# A minibinder on the tyrosine-bearing face of a single-stranded DNA-binding protein

A tyrosine sits on a strand of this target, a single-stranded DNA-binding protein from Gammaproteobacteria, in a site rich in lysines and arginines. The starting design, a helical minibinder of 69 residues, lays its first two helices against that tyrosine. Every structure and every effect on binding described here comes from computation, not experiment.

Target sequence: MDIQVEIESNEVTIKSGNSARTGKPYQIREQKAYVTLPGQKYPQNIKVTLDDNAAPYAPGLYTVGPDSFFVGRFEDLQMRLRLVPLAKQVVRAAS

Starting binder: SDEISLAIDILIDAIAQDDQDMFNYGYQKLLAVAPEKADKVLEIKEKAKSIDDEEEAKQAQIKAIAKLA

Modelled complex:
């Protein structure tokens, strides 16, 4: 019943912007992933924004880690995906 | 600080792009360096819910959040 997220490649997409206020550039690092939601047959394409200085996720199968969740100002549960490897999974070698 | 300004810029761009994942990334950066400003960002988003026009609500958020830098 776990939410499964697959990373197929360690390739990183750079999302760039410039601050209109300071003129300084910034970059955000993203990876493509595929999520299989409960009750759905086919995976859906999503993006995962990497934490600063984090290494890209290696190819493999993941689930939503507990660090993905934080409590919002109105006592609501909010999230940003932070993946952890699936327990007891066999890491697939990329060819 | 430069870190506060960076987080604010990311938040503004995320709102403009309707990018919730990018917004959450910027919010966590702001929370780490200026928790009081992060709280104000959430208040601004909540107040904007009363604005019916989507583009007007977006611009109101961007303008108010920019003032936190």
């Amino acid at each position: 019943m776990d939410i499964q997220v697959e990373i197929e490649s360690n390739e990183v997409t750079i999302k760039s912007g410039n601050s209109a206020r300071t003129g300084k550039p910034y970059q955000i690092r993203e990876q493509k992933a595929y999520v299989t939601l409960p009750g759905q047959k086919y995976p859906q394409n999503i993006k995962v924004t990497l934490d600063d200085n984090a290494a890209p996720y290696a190819p493999g199968l993941y689930t939503v880690g507990p660090d993905s969740f934080f409590v919002g100002r109105f006592e609501d549960l909010q999230m940003r995906l932070r993946l952890v490897p699936l327990a007891k999974q066999v890491v697939r070698a990329a060819s | 600080s430069d870190e506060i300004s960076l987080a604010i810029d990311i938040l503004i761009d995320a709102i403009a792009q309707d990018d919730q994942d990018m917004f959450n990334y910027g919010y966590q950066k702001l929370l780490a360096v200026a928790p009081e400003k992060a709280d104000k960002v959430l208040e601004i988003k909540e107040k904007a819910k009363s604005i019916d026009d989507e583009e007007e609500a977006k611009q109101a958020q961007i303008k108010a959040i920019a003032k936190l830098a």

The tyrosine is the target's Y26, which together with I28 receives the binder's L6, I10 and M22. Binder helix 1 also runs past the target's S19 and R21, helix 2 reaches T49, D52, F70 and R80, and helix 3 meets R73. All edits are to the binder, and each variant is built on the best design so far and compared with it.

## Helix 2 and its neighbours

I10T + K29R likely makes the binder looser than the starting design. Before the edits, binder I10 in helix 1 rests on the target's Y26 and I28, and K29 in helix 2 forms a salt bridge with target D52. Threonine offers that nonpolar patch less surface, while arginine keeps the charge but changes its shape and reach. The variant cannot be placed reliably on the target, so its contacts are unknown, and neither edit is kept.

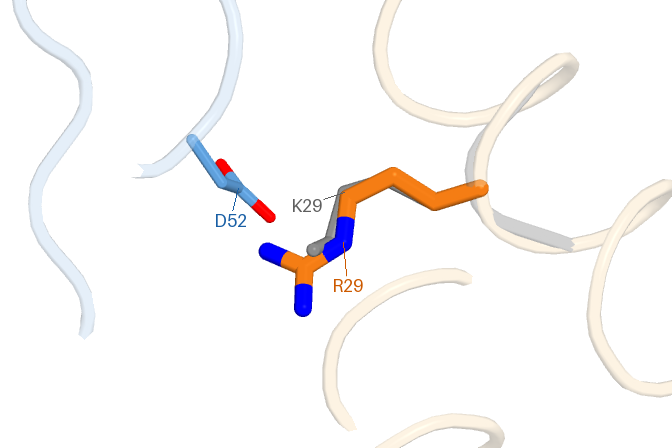
K29R beside target D52, with the variant laid onto the earlier design's pose, the old side chain gray, the new one orange and target residues blue. In every panel, a dashed line is a polar contact in that particular model; the description keeps to bonds found in a majority of the models.

Computationally, the binder carrying Q28F + E46H compares favorably with the starting design. Binder Q28 in helix 2 lies against target F70 and hydrogen-bonds to R80 and R82. Phenylalanine gives up those bonds and packs against F70 and R80, a good setting for a ring, which can lie against both an aromatic and the flat end of an arginine. In helix 3, E46 has no lasting contact, whereas histidine reaches target F74. Binder E43 also picks up F74 and D9 bonds to target T22, while Y25 leaves R80. Either new ring could account for the gain, and both are carried forward.

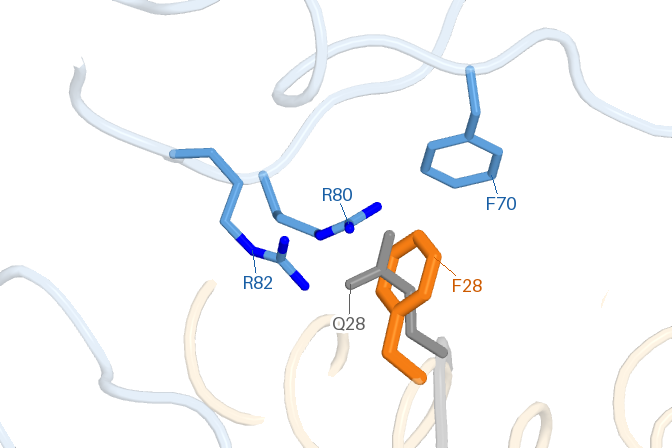
Q28F with the target's F70, R80 and R82.

For Y25V + F28L, the predicted binding outlook is strongly negative. The edits shrink two helix 2 aromatics together: Y25, which covers the target's I28, T49 and D52 and hydrogen-bonds to the last, and F28, which covers F70 and R80. No dependable complex emerges. Removing both rings may leave the helix too little surface to seat itself, although their shares cannot be separated here. The pair is dropped.

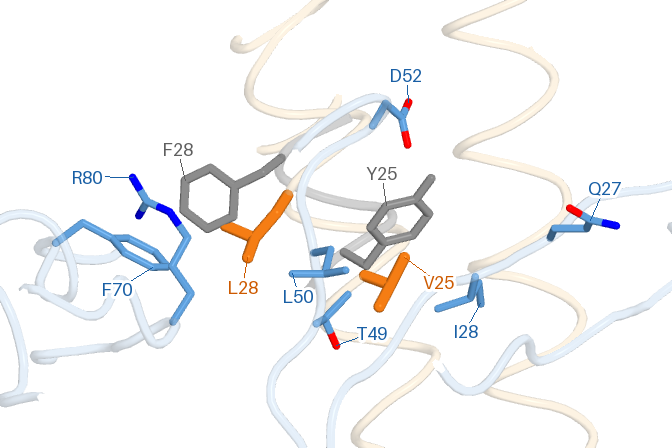
Y25V + F28L with target residues including I28, T49, D52, F70 and R80.

With M22F + K49L, the binder is expected to grip the target less well. Binder M22 in helix 2 fits among the target's K15, Y26 and I28, while K49 in helix 3 makes no regular contact. A rigid ring may fit that spot less easily than flexible methionine, but the variant's placement is too uncertain to show this or to clear K49L. Neither edit stays.

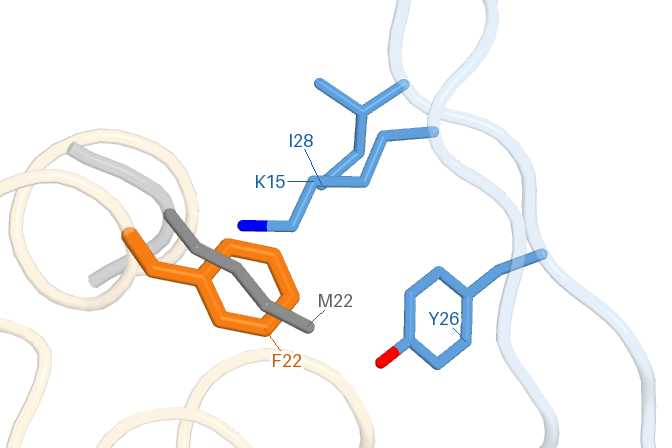
M22F with the target's K15, Y26 and I28.

In silico, K29R + D39E should lower affinity. Binder K29 pairs with target D52, and D39 in helix 3 lies against target R73 and forms a salt bridge with it. Both edits preserve charge and lengthen the side chain, yet the binding mode becomes uncertain and the pair is set aside. K29R has now appeared in two losing variants, which makes it suspect without isolating it.

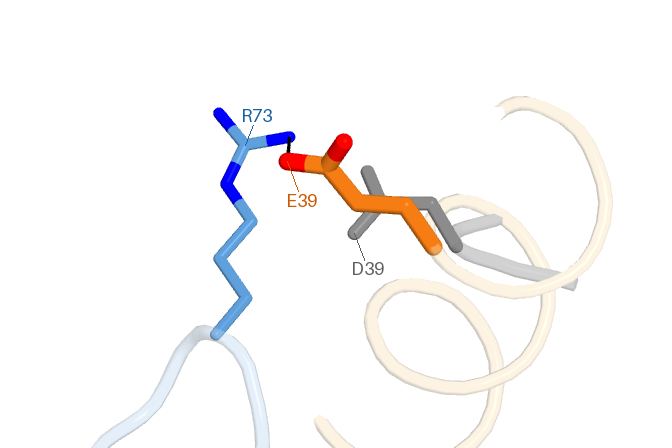
D39E beside target R73.

## Helix 1 at S19 and T22, helix 2 at F70

D9S + F28Y likely loosens the binder relative to the best design so far. Binder D9 in helix 1 nestles against the target's S19 and T22, hydrogen-bonds to both and forms a salt bridge with R21. Serine is shorter and uncharged, and tyrosine adds a hydroxyl to the ring that meets target F70 and R80. Losing the charge is a plausible cause, but there is no trustworthy model of the complex to check it against. Both edits are discarded.

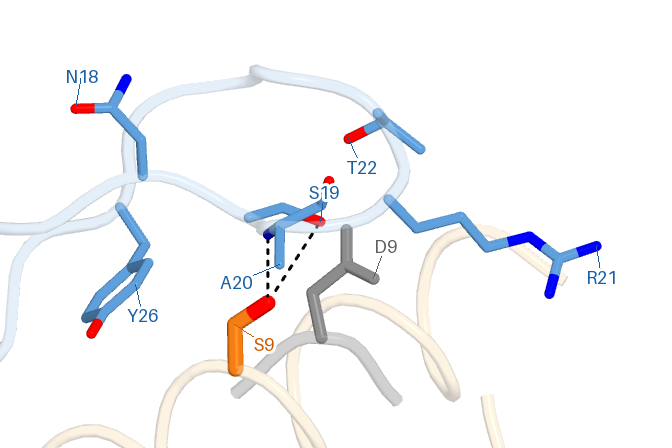
D9S with target residues including S19, R21 and T22.

The binder carrying D9L + F28V also compares unfavorably in the calculation. Leucine has roughly the shape of aspartate but cannot bond to the target's S19, T22 or R21, and valine has much less reach toward F70 and R80 than phenylalanine. Again the binder finds no well-defined position, and it keeps D9 and F28.

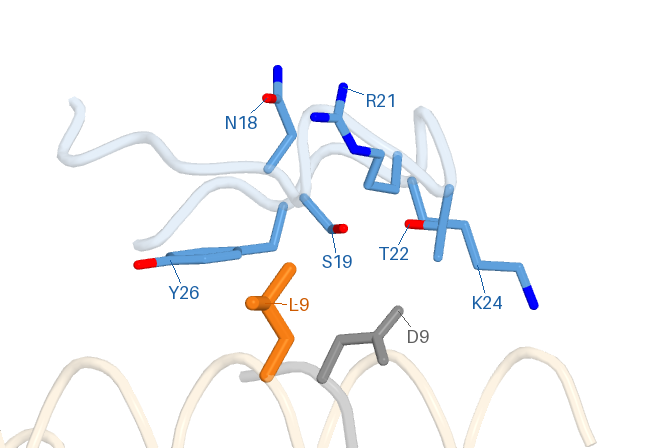
D9L with target residues including S19, R21 and T22.

## Helix 3 along the R73 loop

The computed outlook for I12V + L42E is strongly positive. Binder L42 in helix 3 only grazes the target's G72, R73, F74 and Q78. Glutamate settles against G72 and R73 and hydrogen-bonds to the R73 backbone and to Q78, despite the like charge of target D76 nearby. In helix 1, I12 brushes target R21 and valine makes no lasting contact. The new bonds suggest that E42 supplies most of the gain by giving a polar edge a polar partner, though it is not tested alone. Both edits are carried forward.

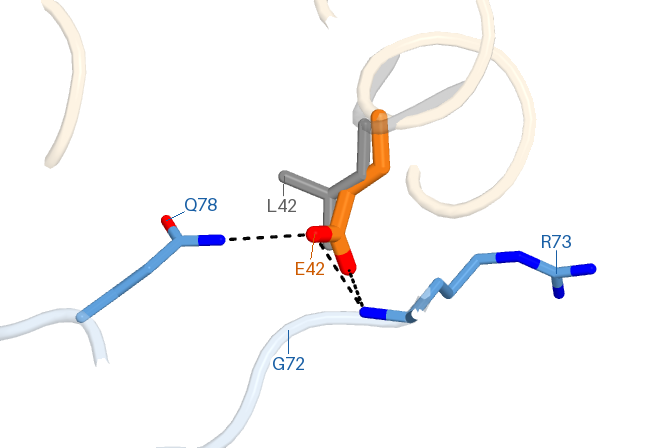
L42E with the target's G72, R73 and Q78.

With D19E + H46W, the modelled grip weakens. Binder D19, in the loop after helix 1, forms salt bridges with the target's K15 and K47, and glutamate keeps only the first. Binder Q17 also loses its hydrogen bond to K15. Tryptophan packs on target F74 as histidine does and finds no further partner. The disturbed lysine contacts or the larger ring could be responsible, and neither edit is kept.

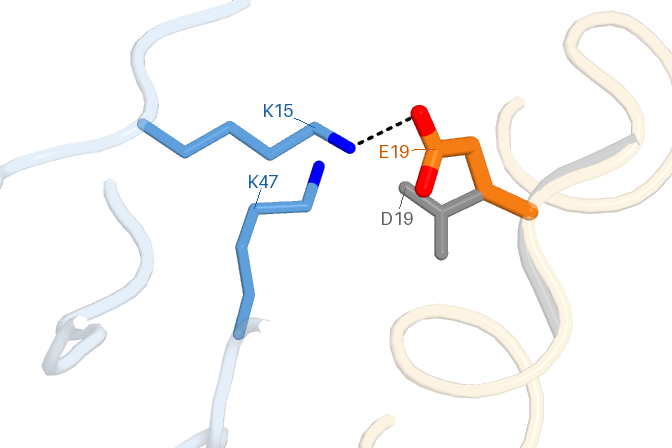
D19E with the target's K15 and K47.

## The strands around Y26 and I28

In silico, A16I + Y25V should raise affinity substantially. Binder A16 in helix 1 has no steady partner, and isoleucine just reaches target A20. Valine at 25 keeps the packing on target I28 and T49 while giving up D52. Helix 1 gains a backbone hydrogen bond from S5 to target R21, packing of D13 on S19 and a bond from Q17 to Y26, although binder D19 loses target K47.

The smaller side chain may let helix 1 sit closer, or isoleucine may steady it. Both edits are carried forward. Y25V earlier lost when paired with F28L, so that loss probably reflects F28L or the different background.

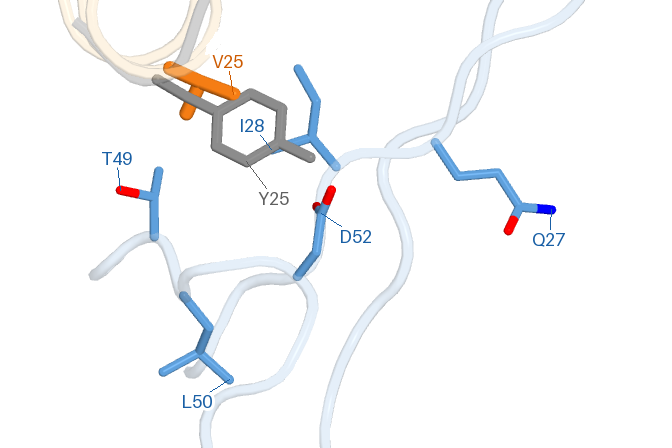
Y25V with target residues including I28, T49 and D52.

L6N + D53S likely leaves the binder neither tighter nor looser. Binder L6 in helix 1 packs on target Y26, which asparagine only skims, and loop position 53 makes no steady contact with either side chain. The L6 contact seems to contribute little, and the best design so far is unchanged.

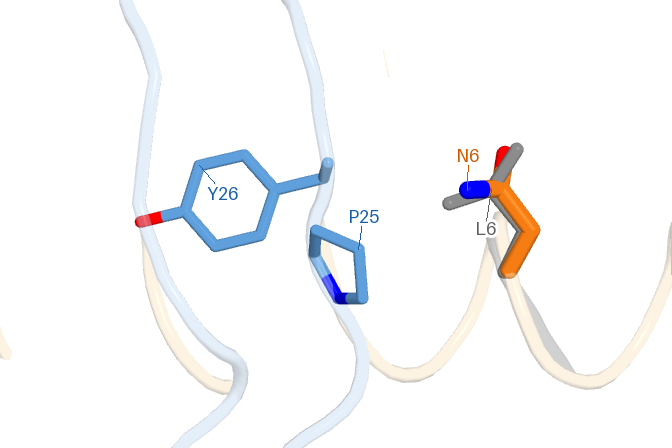
L6N with the target's P25 and Y26.

Computationally, the binder carrying Q17F + E42N compares very unfavorably. Phenylalanine at the end of helix 1 cannot make Q17's hydrogen bonds to target K15 and Y26, and has only a glancing contact with the tyrosine. Asparagine at 42, shorter and neutral, still touches target R73 but loses G72 and the backbone bond. Binder E43 also lets go of R73, and N24 loses its bond to the target's M79 backbone. The grip of helix 3 appears to unravel, and the pair is rejected.

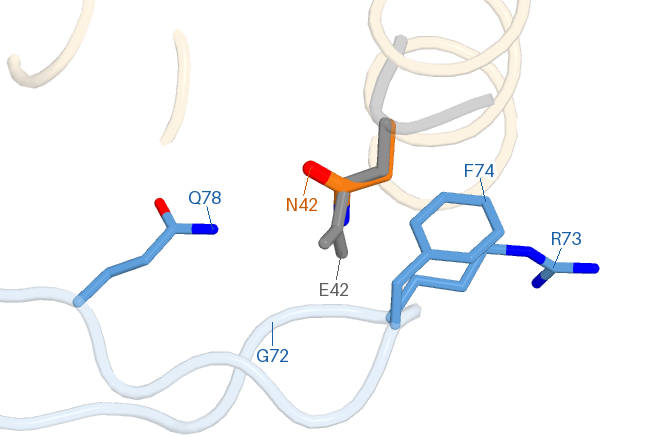
E42N with the target's G72, R73, F74 and Q78.

For Q17N + A66S, the binding outlook is likely neutral. Asparagine at 17 falls short of target K15 and Y26, while serine in helix 4 brushes target R21 as alanine does. Neither is adopted. Since Q17's bonds look dispensable, the preceding loss more probably comes from E42N or from the bulk of phenylalanine at 17.

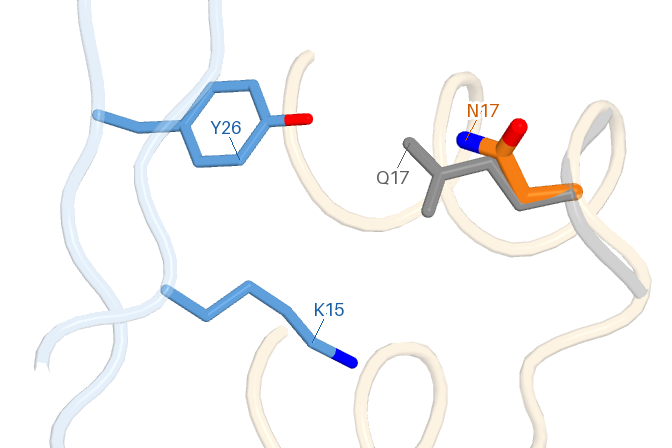
Q17N with the target's K15 and Y26.

## The R21 and F74 loops

With D9Y + H46F, the binder is predicted to grip far less well. Tyrosine at 9 lies against the target's S19, R21 and T22 but makes none of aspartate's hydrogen bonds or its salt bridge. Binder S5 and I8 lose their hold on R21 too. Phenylalanine at 46 preserves the contact with target F74, so the visible damage centres on position 9. Both edits are dropped.

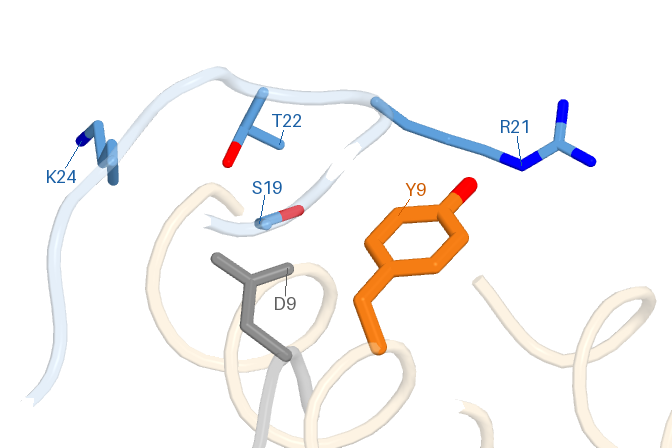
D9Y with the target's S19, R21, T22 and K24.

In silico, D9W + H46K should lower affinity sharply. Tryptophan covers the target's S19, A20 and R21, but the polar bonds at 9 vanish and binder S5 and I8 again lose R21. Lysine at 46 still packs on target F74. New salt bridges from binder D2 to target K24 and binder D19 to target K47 do not compensate, and D19 also comes near the like-charged target E30. The pair is not kept. All four replacements of D9 remove its charge and lose, which suggests the acid matters, though each comes with a second edit.

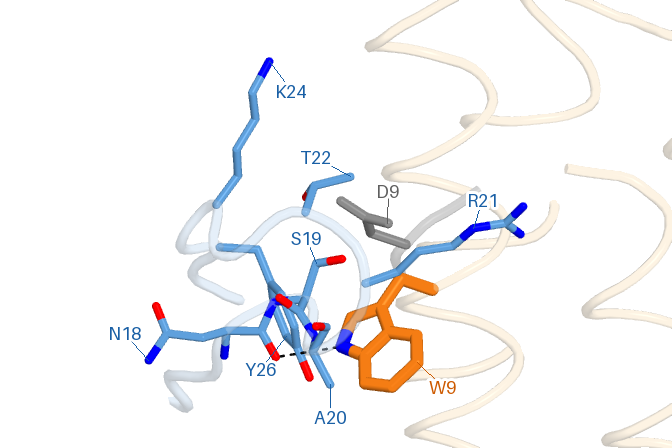
D9W with target residues including S19, A20, R21 and T22.

## F70 and the R73 edge

F28Q + D53N likely makes the binder looser. The restored glutamine in helix 2 packs on target R80 but misses F70, and binder D19 regains its salt bridge with target K47. Position 53 stays out of contact and earlier accepted serine in a neutral variant, so the missing ring is the probable cause. Neither edit is retained.

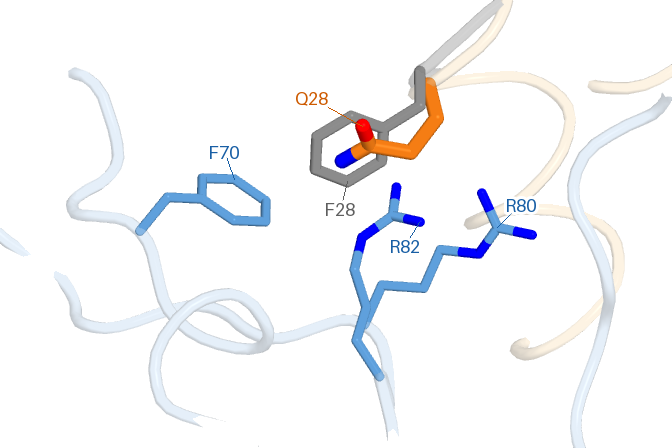
F28Q with the target's F70, R80 and R82.

In the calculation, the binder carrying E43D + K45M performs comparably to the best design so far. In helix 3, aspartate at 43 keeps the salt bridge to target R73 but loses the packing, while binder D39 gains both kinds of contact with that arginine. Methionine gives up K45's faint touch on target Q78. The acids seem able to share R73 in more than one way, and the edits are not adopted.

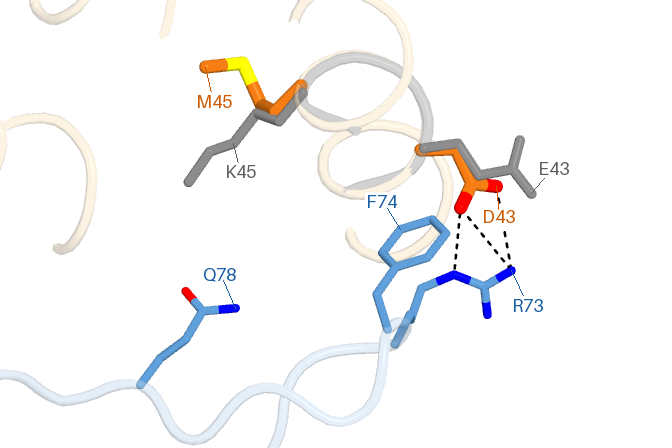
E43D + K45M with the target's R73, F74 and Q78.

## The assembled interface

The best design overall carries I12V, A16I, Y25V, Q28F, L42E and E46H. It is predicted to bind far better than the starting design, with a confidently modelled interface.

Final binder: SDEISLAIDILVDAIIQDDQDMFNVGYFKLLAVAPEKADKVEEIKHKAKSIDDEEEAKQAQIKAIAKLA

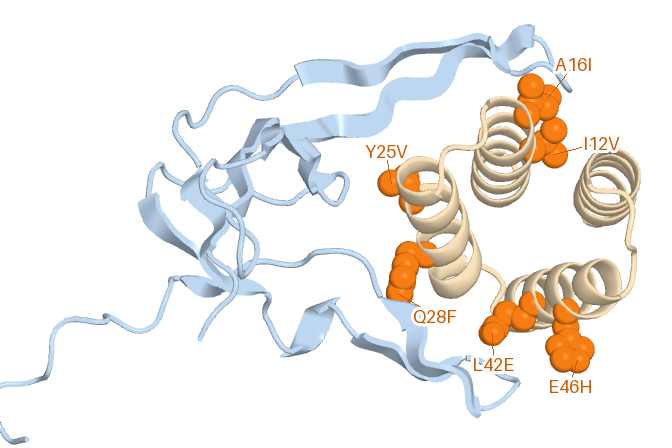
The final complex, with the target pale blue, the binder pale orange and side chains that differ from the start as orange spheres.

## What this target wants

The predictions favor a nonpolar centre held by acids at its edges, though every inference rests on paired edits. In the centre, binder I10 and M22 cover the target's Y26, and M22 and V25 cover I28. Valine suffices at 25 in a design with I16 and F28. Position 28 does best as phenylalanine against target F70 and R80, and histidine at 46 is the best-supported partner for F74.

At the edges, the models favor aspartate at binder position 9 for the target's S19, R21 and T22, and glutamate at 42 for the R73 backbone. The binder's D19, K29 and an acid at 43 supply salt bridges to the target's K15, D52 and R73. Binder positions 6, 45, 53 and 66 look tolerant, and 17 accepts asparagine.

The predictions argue most strongly against a large ring at 9, and also against replacing F28 or giving up the acid at 42. Phenylalanine at 17 or 22 and threonine at 10 deserve caution, as do longer side chains at 19, 29 and 39, even when the charge is preserved.